Editing a minibinder against ribosomal protein uS19

The starting design was a 94-residue minibinder that laid two of its helices against the target, small ribosomal subunit protein uS19.

Target: MARSLKKGPFVDIKLEKRVLDMNEGKKKSVIKTWSRRSMITPDFVGHTFAVHNGNKFIPVYVTENMVGHKLGEFAPTRSFKSHPTK

Starting design: GEEEEEEEEERRRIIRIRLISLEGMLEELESRGMPAYARALRRIIRRLERAAEDPGSPNFDEKVDFLTELTMILASEVDDEELLEALEELLKRQ

Folding the sequences together gives this model.
């Protein structure tokens, strides 16, 4: 994307290792993560991540079309509210 | 007012983004031959779509949170027919 000013992909090493371990084990479970800024790699495809949006975990099933995007793009943060509900 | 319209548009956007992932999950469940899971997910998708049609509802956040929890259960692929039947029963109640 010509609009990005950031260089180089970031991927949380612990997250990537969990994904690779699950790929080898043939059993997939939901992967909880706070790493909204991790780029989705091809190894992530077919996994469901519970991505924290600042408030709760949002389930994100990763498809091939999502590769190259960040996990957080699919777990939007809630807008600031003038009336907190907690 | 403008502030209410912005919040409603944000709520619609949140649903649209969630549906991108859920449609992919649905395709996977169908390809793996898991019709009960696929049916439950279709009901979740329809309810999210209906929530987006009324983004000003005072219950909007509660409905979306509930559907999020049910999606987590489906994503866990729990091999428990009693849990799946309970999930489908909850989804039949609007």
């Amino acid at each position: 994307m010509a609009r990005s000013l950031k260089k180089g992909p970031f991927v949380d090493i612990k997250l990537e290792k969990r994904v690779l371990d699950m790929n080898e084990g043939k059993k997939k479970s939901v992967i909880k993560t706070w790493s909204r800024r991790s780029m989705i790699t091809p190894d992530f495809v077919g996994h469901t991540f519970a991505v924290h949006n600042g408030n709760k975990f949002i389930p994100v099933y990763v498809t091939e079309n999502m590769v190259g995007h960040k996990l957080g793009e699919f777990a939007p943060t809630r807008s600031f509210k003038s009336h907190p509900t907690k | 007012g403008e502030e209410e319209e912005e919040e409603e548009e944000e709520r619609r956007r949140i649903i649209r983004i969630r549906l991108i992932s859920l449609e992919g999950m649905l395709e996977e469940l169908e390809s793996r031959g898991m019709p009960a899971y696929a049916r439950a997910l279709r009901r979740i998708i329809r309810r999210l779509e209906r929530a987006a049609e009324d983004p000003g509802s005072p219950n909007f956040d509660e409905k979306v949170d509930f559907l999020t929890e049910l999606t987590m259960i489906l994503a866990s692929e729990v091999d428990d027919e009693e849990l799946l039947e309970a999930l489908e029963e909850l989804l039949k109640r609007q």

Binder helix 1 ran from the target's loop at P76 to K81, past F74, to the strand carrying I58 to Y61. Helix 3 covered target T48, A50, F57 and P59 and formed salt bridges with K56 and R78. All the complexes described here were computed, so every binding outcome is a prediction and not a measurement.

Variant 1. I20T/D61E changed binder I20, which grazed target M66 and F74, and D61, which formed a salt bridge with target R78. The pair ranked worse than the start. T20 only brushed M66, and E61 kept its charge but hardly reached R78. Either the lost bridge or the more polar residue at 20 could have been responsible.

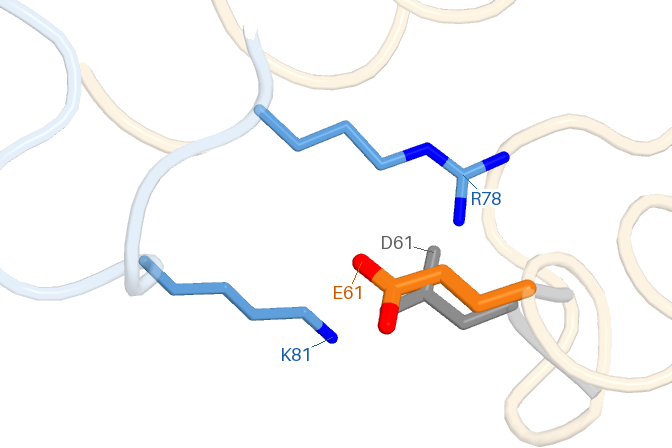
Close-up of D61E near target R78 and K81, with the old side chain gray, the new one orange and target residues blue. The close-ups each come from a single predicted structure, whose polar contacts are dashed; some don't hold up in repeat predictions, and the text doesn't count them.

Variant 2. In S21L/M72A, the serine had rested on target V60 and hydrogen-bonded to the backbone of Y61, while the methionine had covered target A50, F57 and P59. This was expected to be a far weaker binder. No reliable pose emerged. Leucine cannot make serine's hydrogen bond and alanine offers little nonpolar surface, so both were plausible culprits.

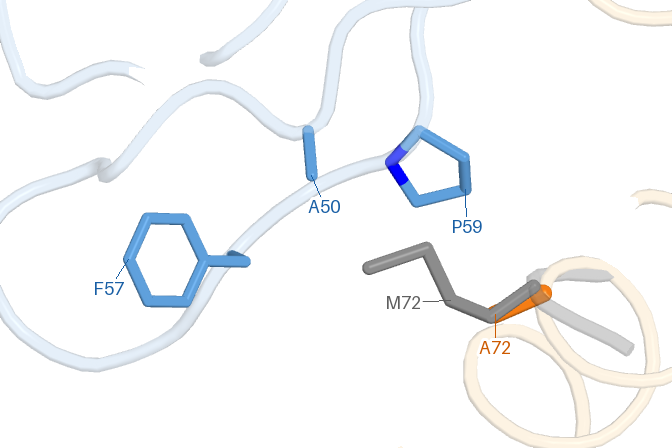
M72A with target A50, F57 and P59, the variant superimposed on the earlier design's pose.

Variant 3. R18W/D61Y put aromatic rings in place of R18, which lay against target I58, and D61, the partner of target R78. The ranking was essentially unchanged, and the start remained the running best. W18 touched I58 and P59 and hydrogen-bonded to the P59 backbone, while the new tyrosine lay against R78. Binder E10 also gained packing and hydrogen bonds with target S79. These additions may have offset the lost salt bridge.

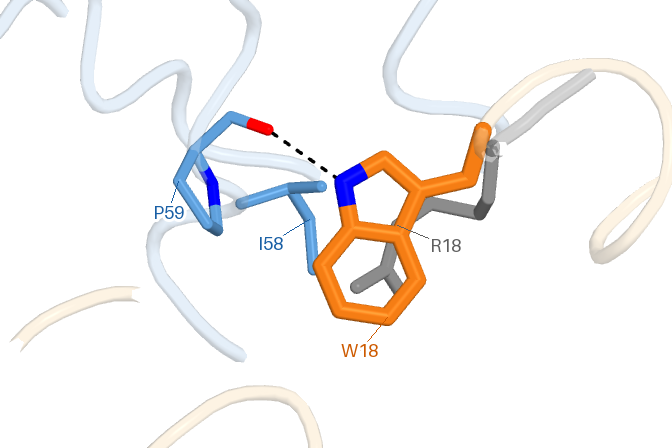
R18W beside target I58 and P59.

Variant 4. I17F enlarged a binder residue that sat against target F74 and P76. The edit was predicted to be severely damaging. F17 touched the same two residues, so the contacts alone did not explain the drop. A rigid ring may have fitted this spot less well than branched isoleucine.

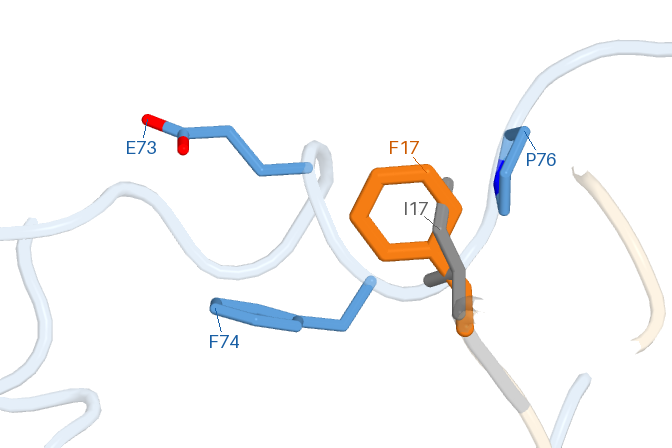
I17F with target E73, F74 and P76.

Variant 5. S21I replaced only the serine that touched target V60 and bonded to the Y61 backbone. It ranked far worse, and the binder could not be placed with confidence. A single edit at 21 was thus enough to unsettle the model, probably because a close approach to the strand needed a small side chain, a hydroxyl, or both.

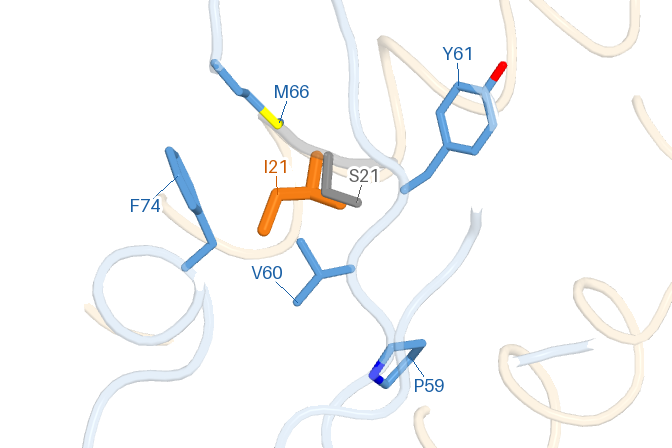
S21I among target P59, V60, Y61, M66 and F74.

Variant 6. I14L/D65Y altered I14, which rested on target P76, and D65, which packed against target K56 in a salt bridge. A much weaker binder was expected. L14 still met P76 and Y65 still met K56, but the charge pair was gone. That loss was a reasonable suspect, although leucine's different branching could also have mattered.

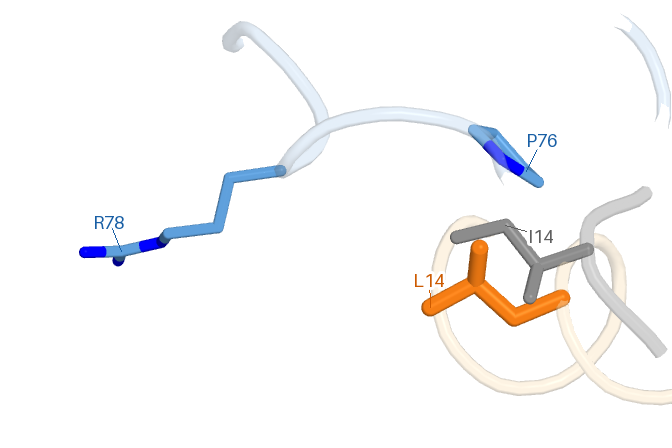
I14L near target P76 and R78.

Variant 7. I17K introduced a positive charge where isoleucine had touched target F74 and P76. The prediction was for heavy damage. The binder adopted a different pose, in which K17 had no persistent contact with the target. A charged amine was presumably a poor match for this nonpolar patch.

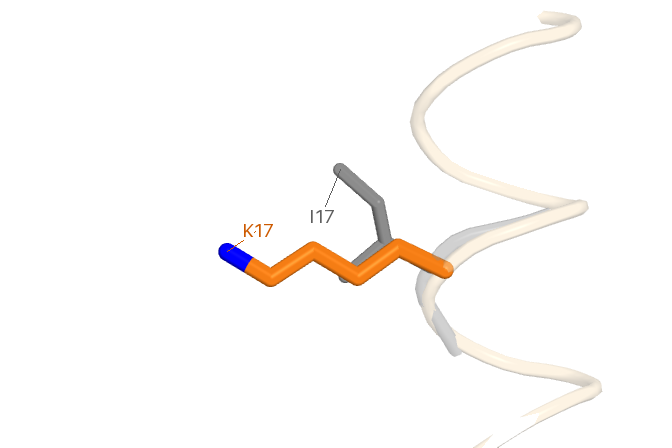
I17K, with the earlier binder superimposed on the variant's pose.

Variant 8. E28I/T68N changed E28, which lay against target Y61, and T68, which lay against target P59. The variant ranked far below the running best and gave no dependable pose. Asparagine lacks the methyl group that threonine could offer the proline ring, and isoleucine removed a charge from helix 1, but the two effects could not be separated.

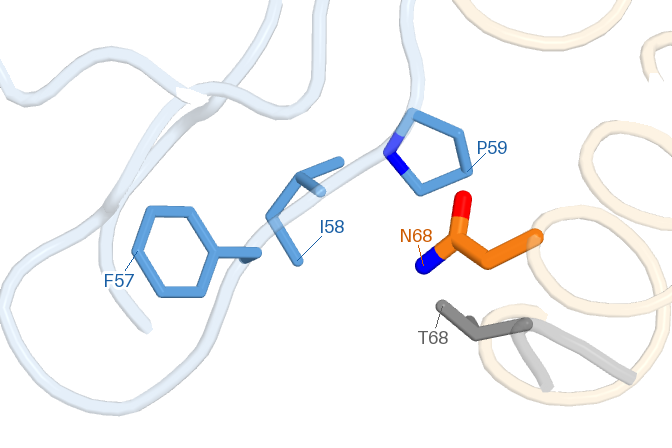
T68N beside target F57, I58 and P59.

Variant 9. I17V/D61Q trimmed the isoleucine on target F74 and P76 and neutralized the aspartate paired with target R78. This combination was expected to be a weaker binder. V17 kept both neighbors, whereas Q61 made only a glancing contact with R78. As in variant 1, a looser hold on that arginine accompanied the decline, though valine's smaller surface may have contributed.

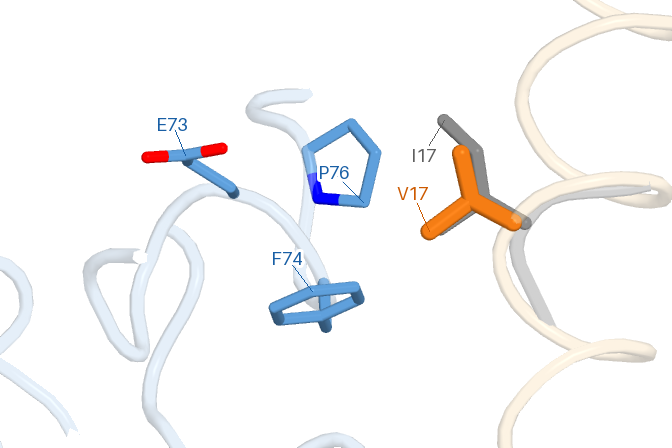
I17V with target E73, F74 and P76.

Variant 10. R18Q/M72L edited the arginine on target I58 and the methionine spanning target A50, F57 and P59. Together they were predicted to be tolerated, without gain, and were not carried forward. Q18 stayed on I58, and L72 kept F57 and P59 but not A50. Binder T68 picked up target I58, while binder A75 lost target T48. The charge at 18 appeared dispensable, at least in this pairing.

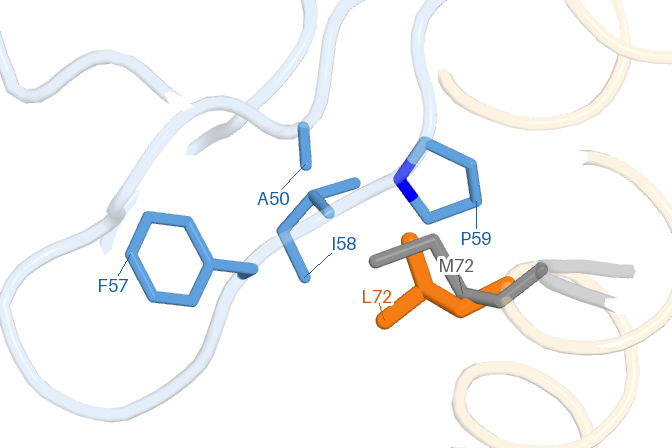
M72L among target A50, F57, I58 and P59.

Variant 11. R18W, this time alone, replaced the arginine lying on target I58. It ranked far worse. W18 again touched I58 and P59 and bonded to the P59 backbone, so its contacts did not account for the loss. Comparison with variant 3 suggested that D61Y had compensated for the tryptophan, perhaps through the contacts gained along the target's loop.

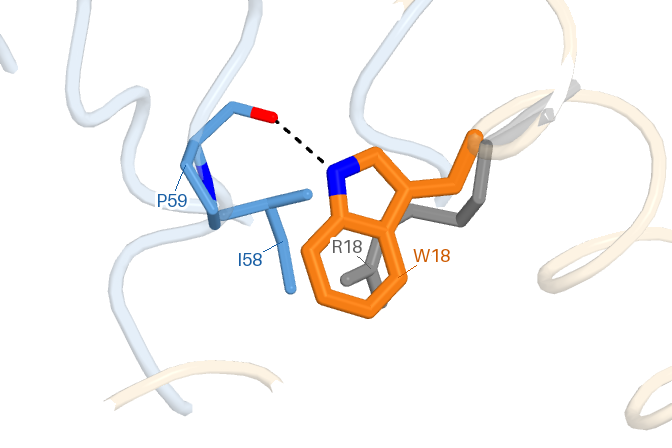
R18W with target I58 and P59.

Variant 12. I17V/S21K shortened the residue on target F74 and P76 and lengthened the one against target V60 and the Y61 backbone. The pair was predicted to be very damaging, and its pose was uncertain. Since I17V had kept its contacts in variant 9, suspicion fell mainly on lysine, another large replacement for the serine.

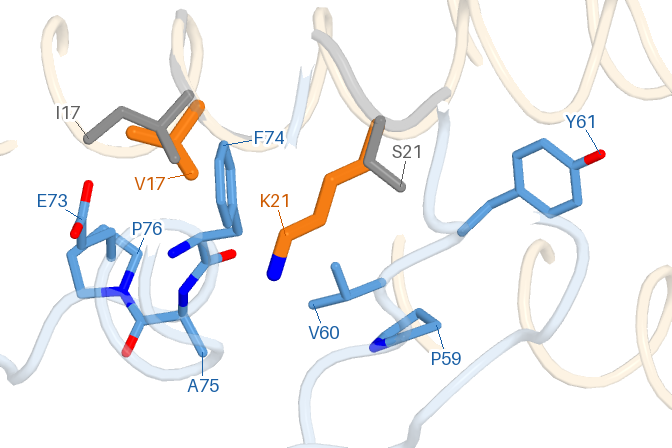
S21K/I17V near target V60, Y61, F74 and P76, the variant superimposed on the earlier design's pose.

Variant 13. I20L swapped an isoleucine at the fringe of target M66 and F74 for its isomer. It ranked level with the start, which stayed the running best. L20 skimmed only M66. So marginal a contact probably placed few demands on the shape of a nonpolar side chain.

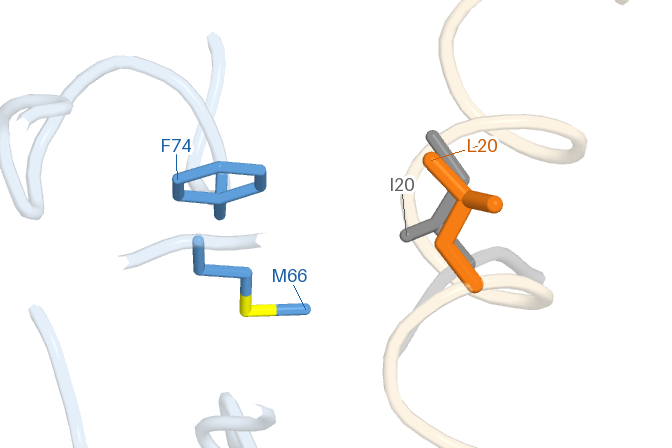
I20L beside target M66 and F74.

Variant 14. E6A/E28D changed E6, which had no lasting target contact, and E28, which rested on target Y61. The variant was expected to be a stronger binder and became the running best, carrying both edits forward. A6 likewise made no lasting contact and D28 stayed on Y61, leaving the gain unexplained by contacts. Alanine may have steadied helix 1, but neither edit was tried alone.

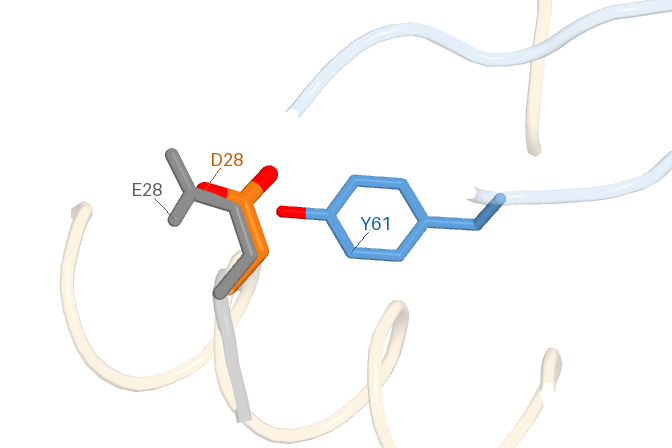
E28D beside target Y61.

Variant 15. E10H, made on that background, replaced a glutamate that only grazed target T77. It was predicted to be advantageous and was kept in the new running best. H10 hydrogen-bonded to the T77 backbone and packed against target S79 and F80, while binder D61 gained packing against target R78. Histidine's ring offers both a flat face and hydrogen-bonding nitrogens, which probably suited this mixed polar and aromatic loop.

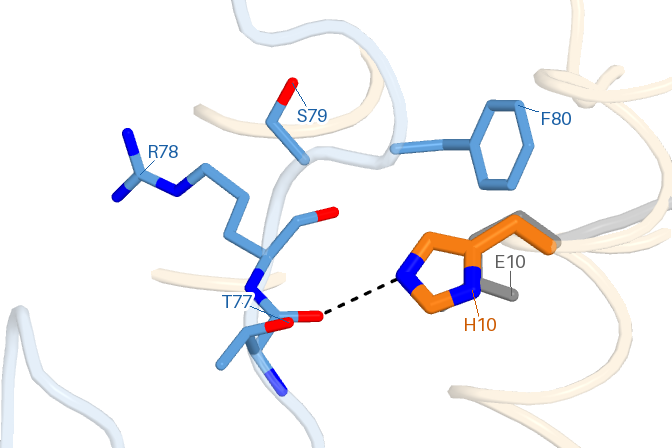
E10H with target T77, R78, S79 and F80.

Variant 16. M72L, now on its own, replaced the methionine across target A50, F57 and P59. The ranking barely moved, and methionine was retained. L72 touched only P59. Together with variant 10, this suggested that a sizeable nonpolar residue could serve here without reaching the whole patch.

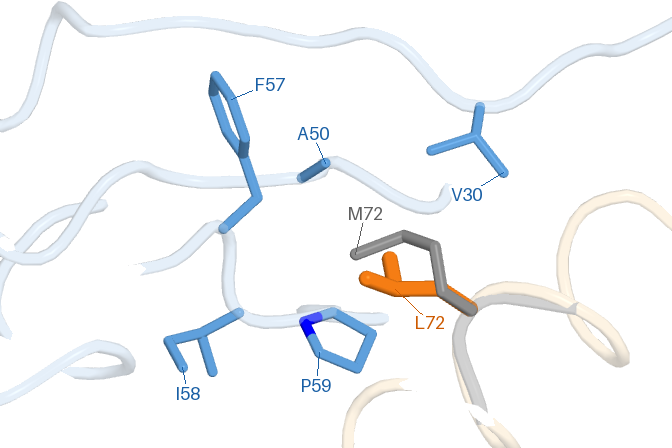
M72L near target V30, A50, F57, I58 and P59.

Variant 17. D65E/A75S lengthened D65, which by then packed against target K56 and formed a salt bridge with R78, and added a hydroxyl to A75, which sat on target T48. The result was expected to be a far weaker binder, with no trustworthy pose. Glutamate may have misplaced the charge, or serine may have disturbed a close nonpolar contact.

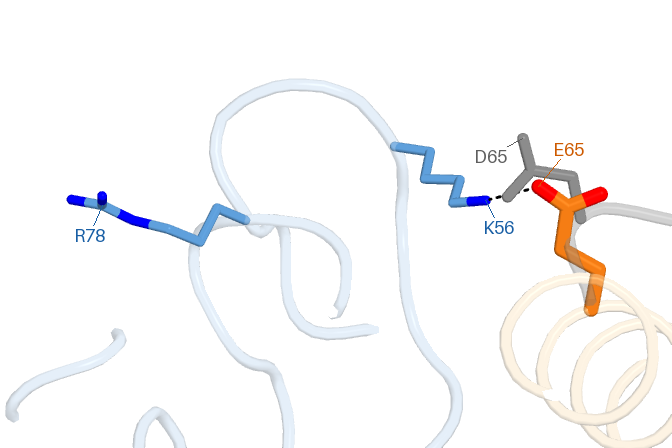
D65E with target K56 and R78.

The best design overall was variant 15, carrying E6A/E10H/E28D. It ranked far better than the start, and its interface was predicted with confidence.

Final design: GEEEEAEEEHRRRIIRIRLISLEGMLEDLESRGMPAYARALRRIIRRLERAAEDPGSPNFDEKVDFLTELTMILASEVDDEELLEALEELLKRQ

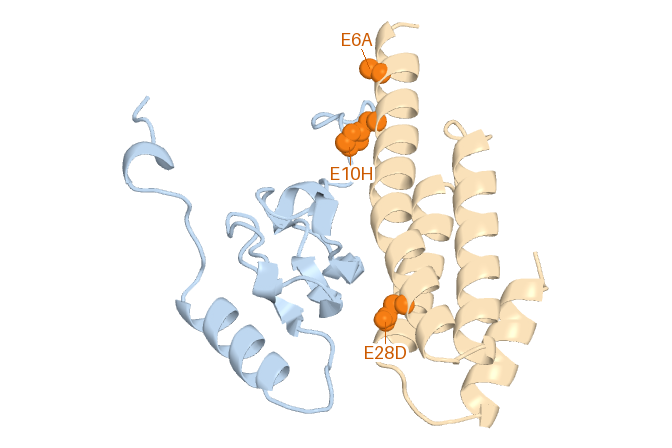
The final complex, with the target pale blue, the binder pale orange and the side chains that differ from the start as orange spheres.

On helix 1, the predictions favored a small hydrogen-bonding serine at 21 against the target's Y61 backbone, and isoleucine at 17 on target F74 and P76. They also favored histidine at 10 on the target's T77 to F80 loop, the only improvement traced to a single edit. Alanine at 6, which touched target F80 in the final model, and aspartate at 28 were favored as a pair. Binder I14 on target P76 and R78, R18 on I58, and M25 on Y61 completed this face.

On helix 3, the favored design placed T68, T71 and a sizeable nonpolar residue at 72, methionine or leucine, over target P59, with A75 on target T48. Binder D61 packed against target R78, while D65 and E69 formed salt bridges with R78 and K56, respectively. Evidence for the aspartates, T68 and A75 came only from paired edits. The predictions argued most clearly against bulk at 21, phenylalanine or lysine at 17, and tryptophan at 18 on its own.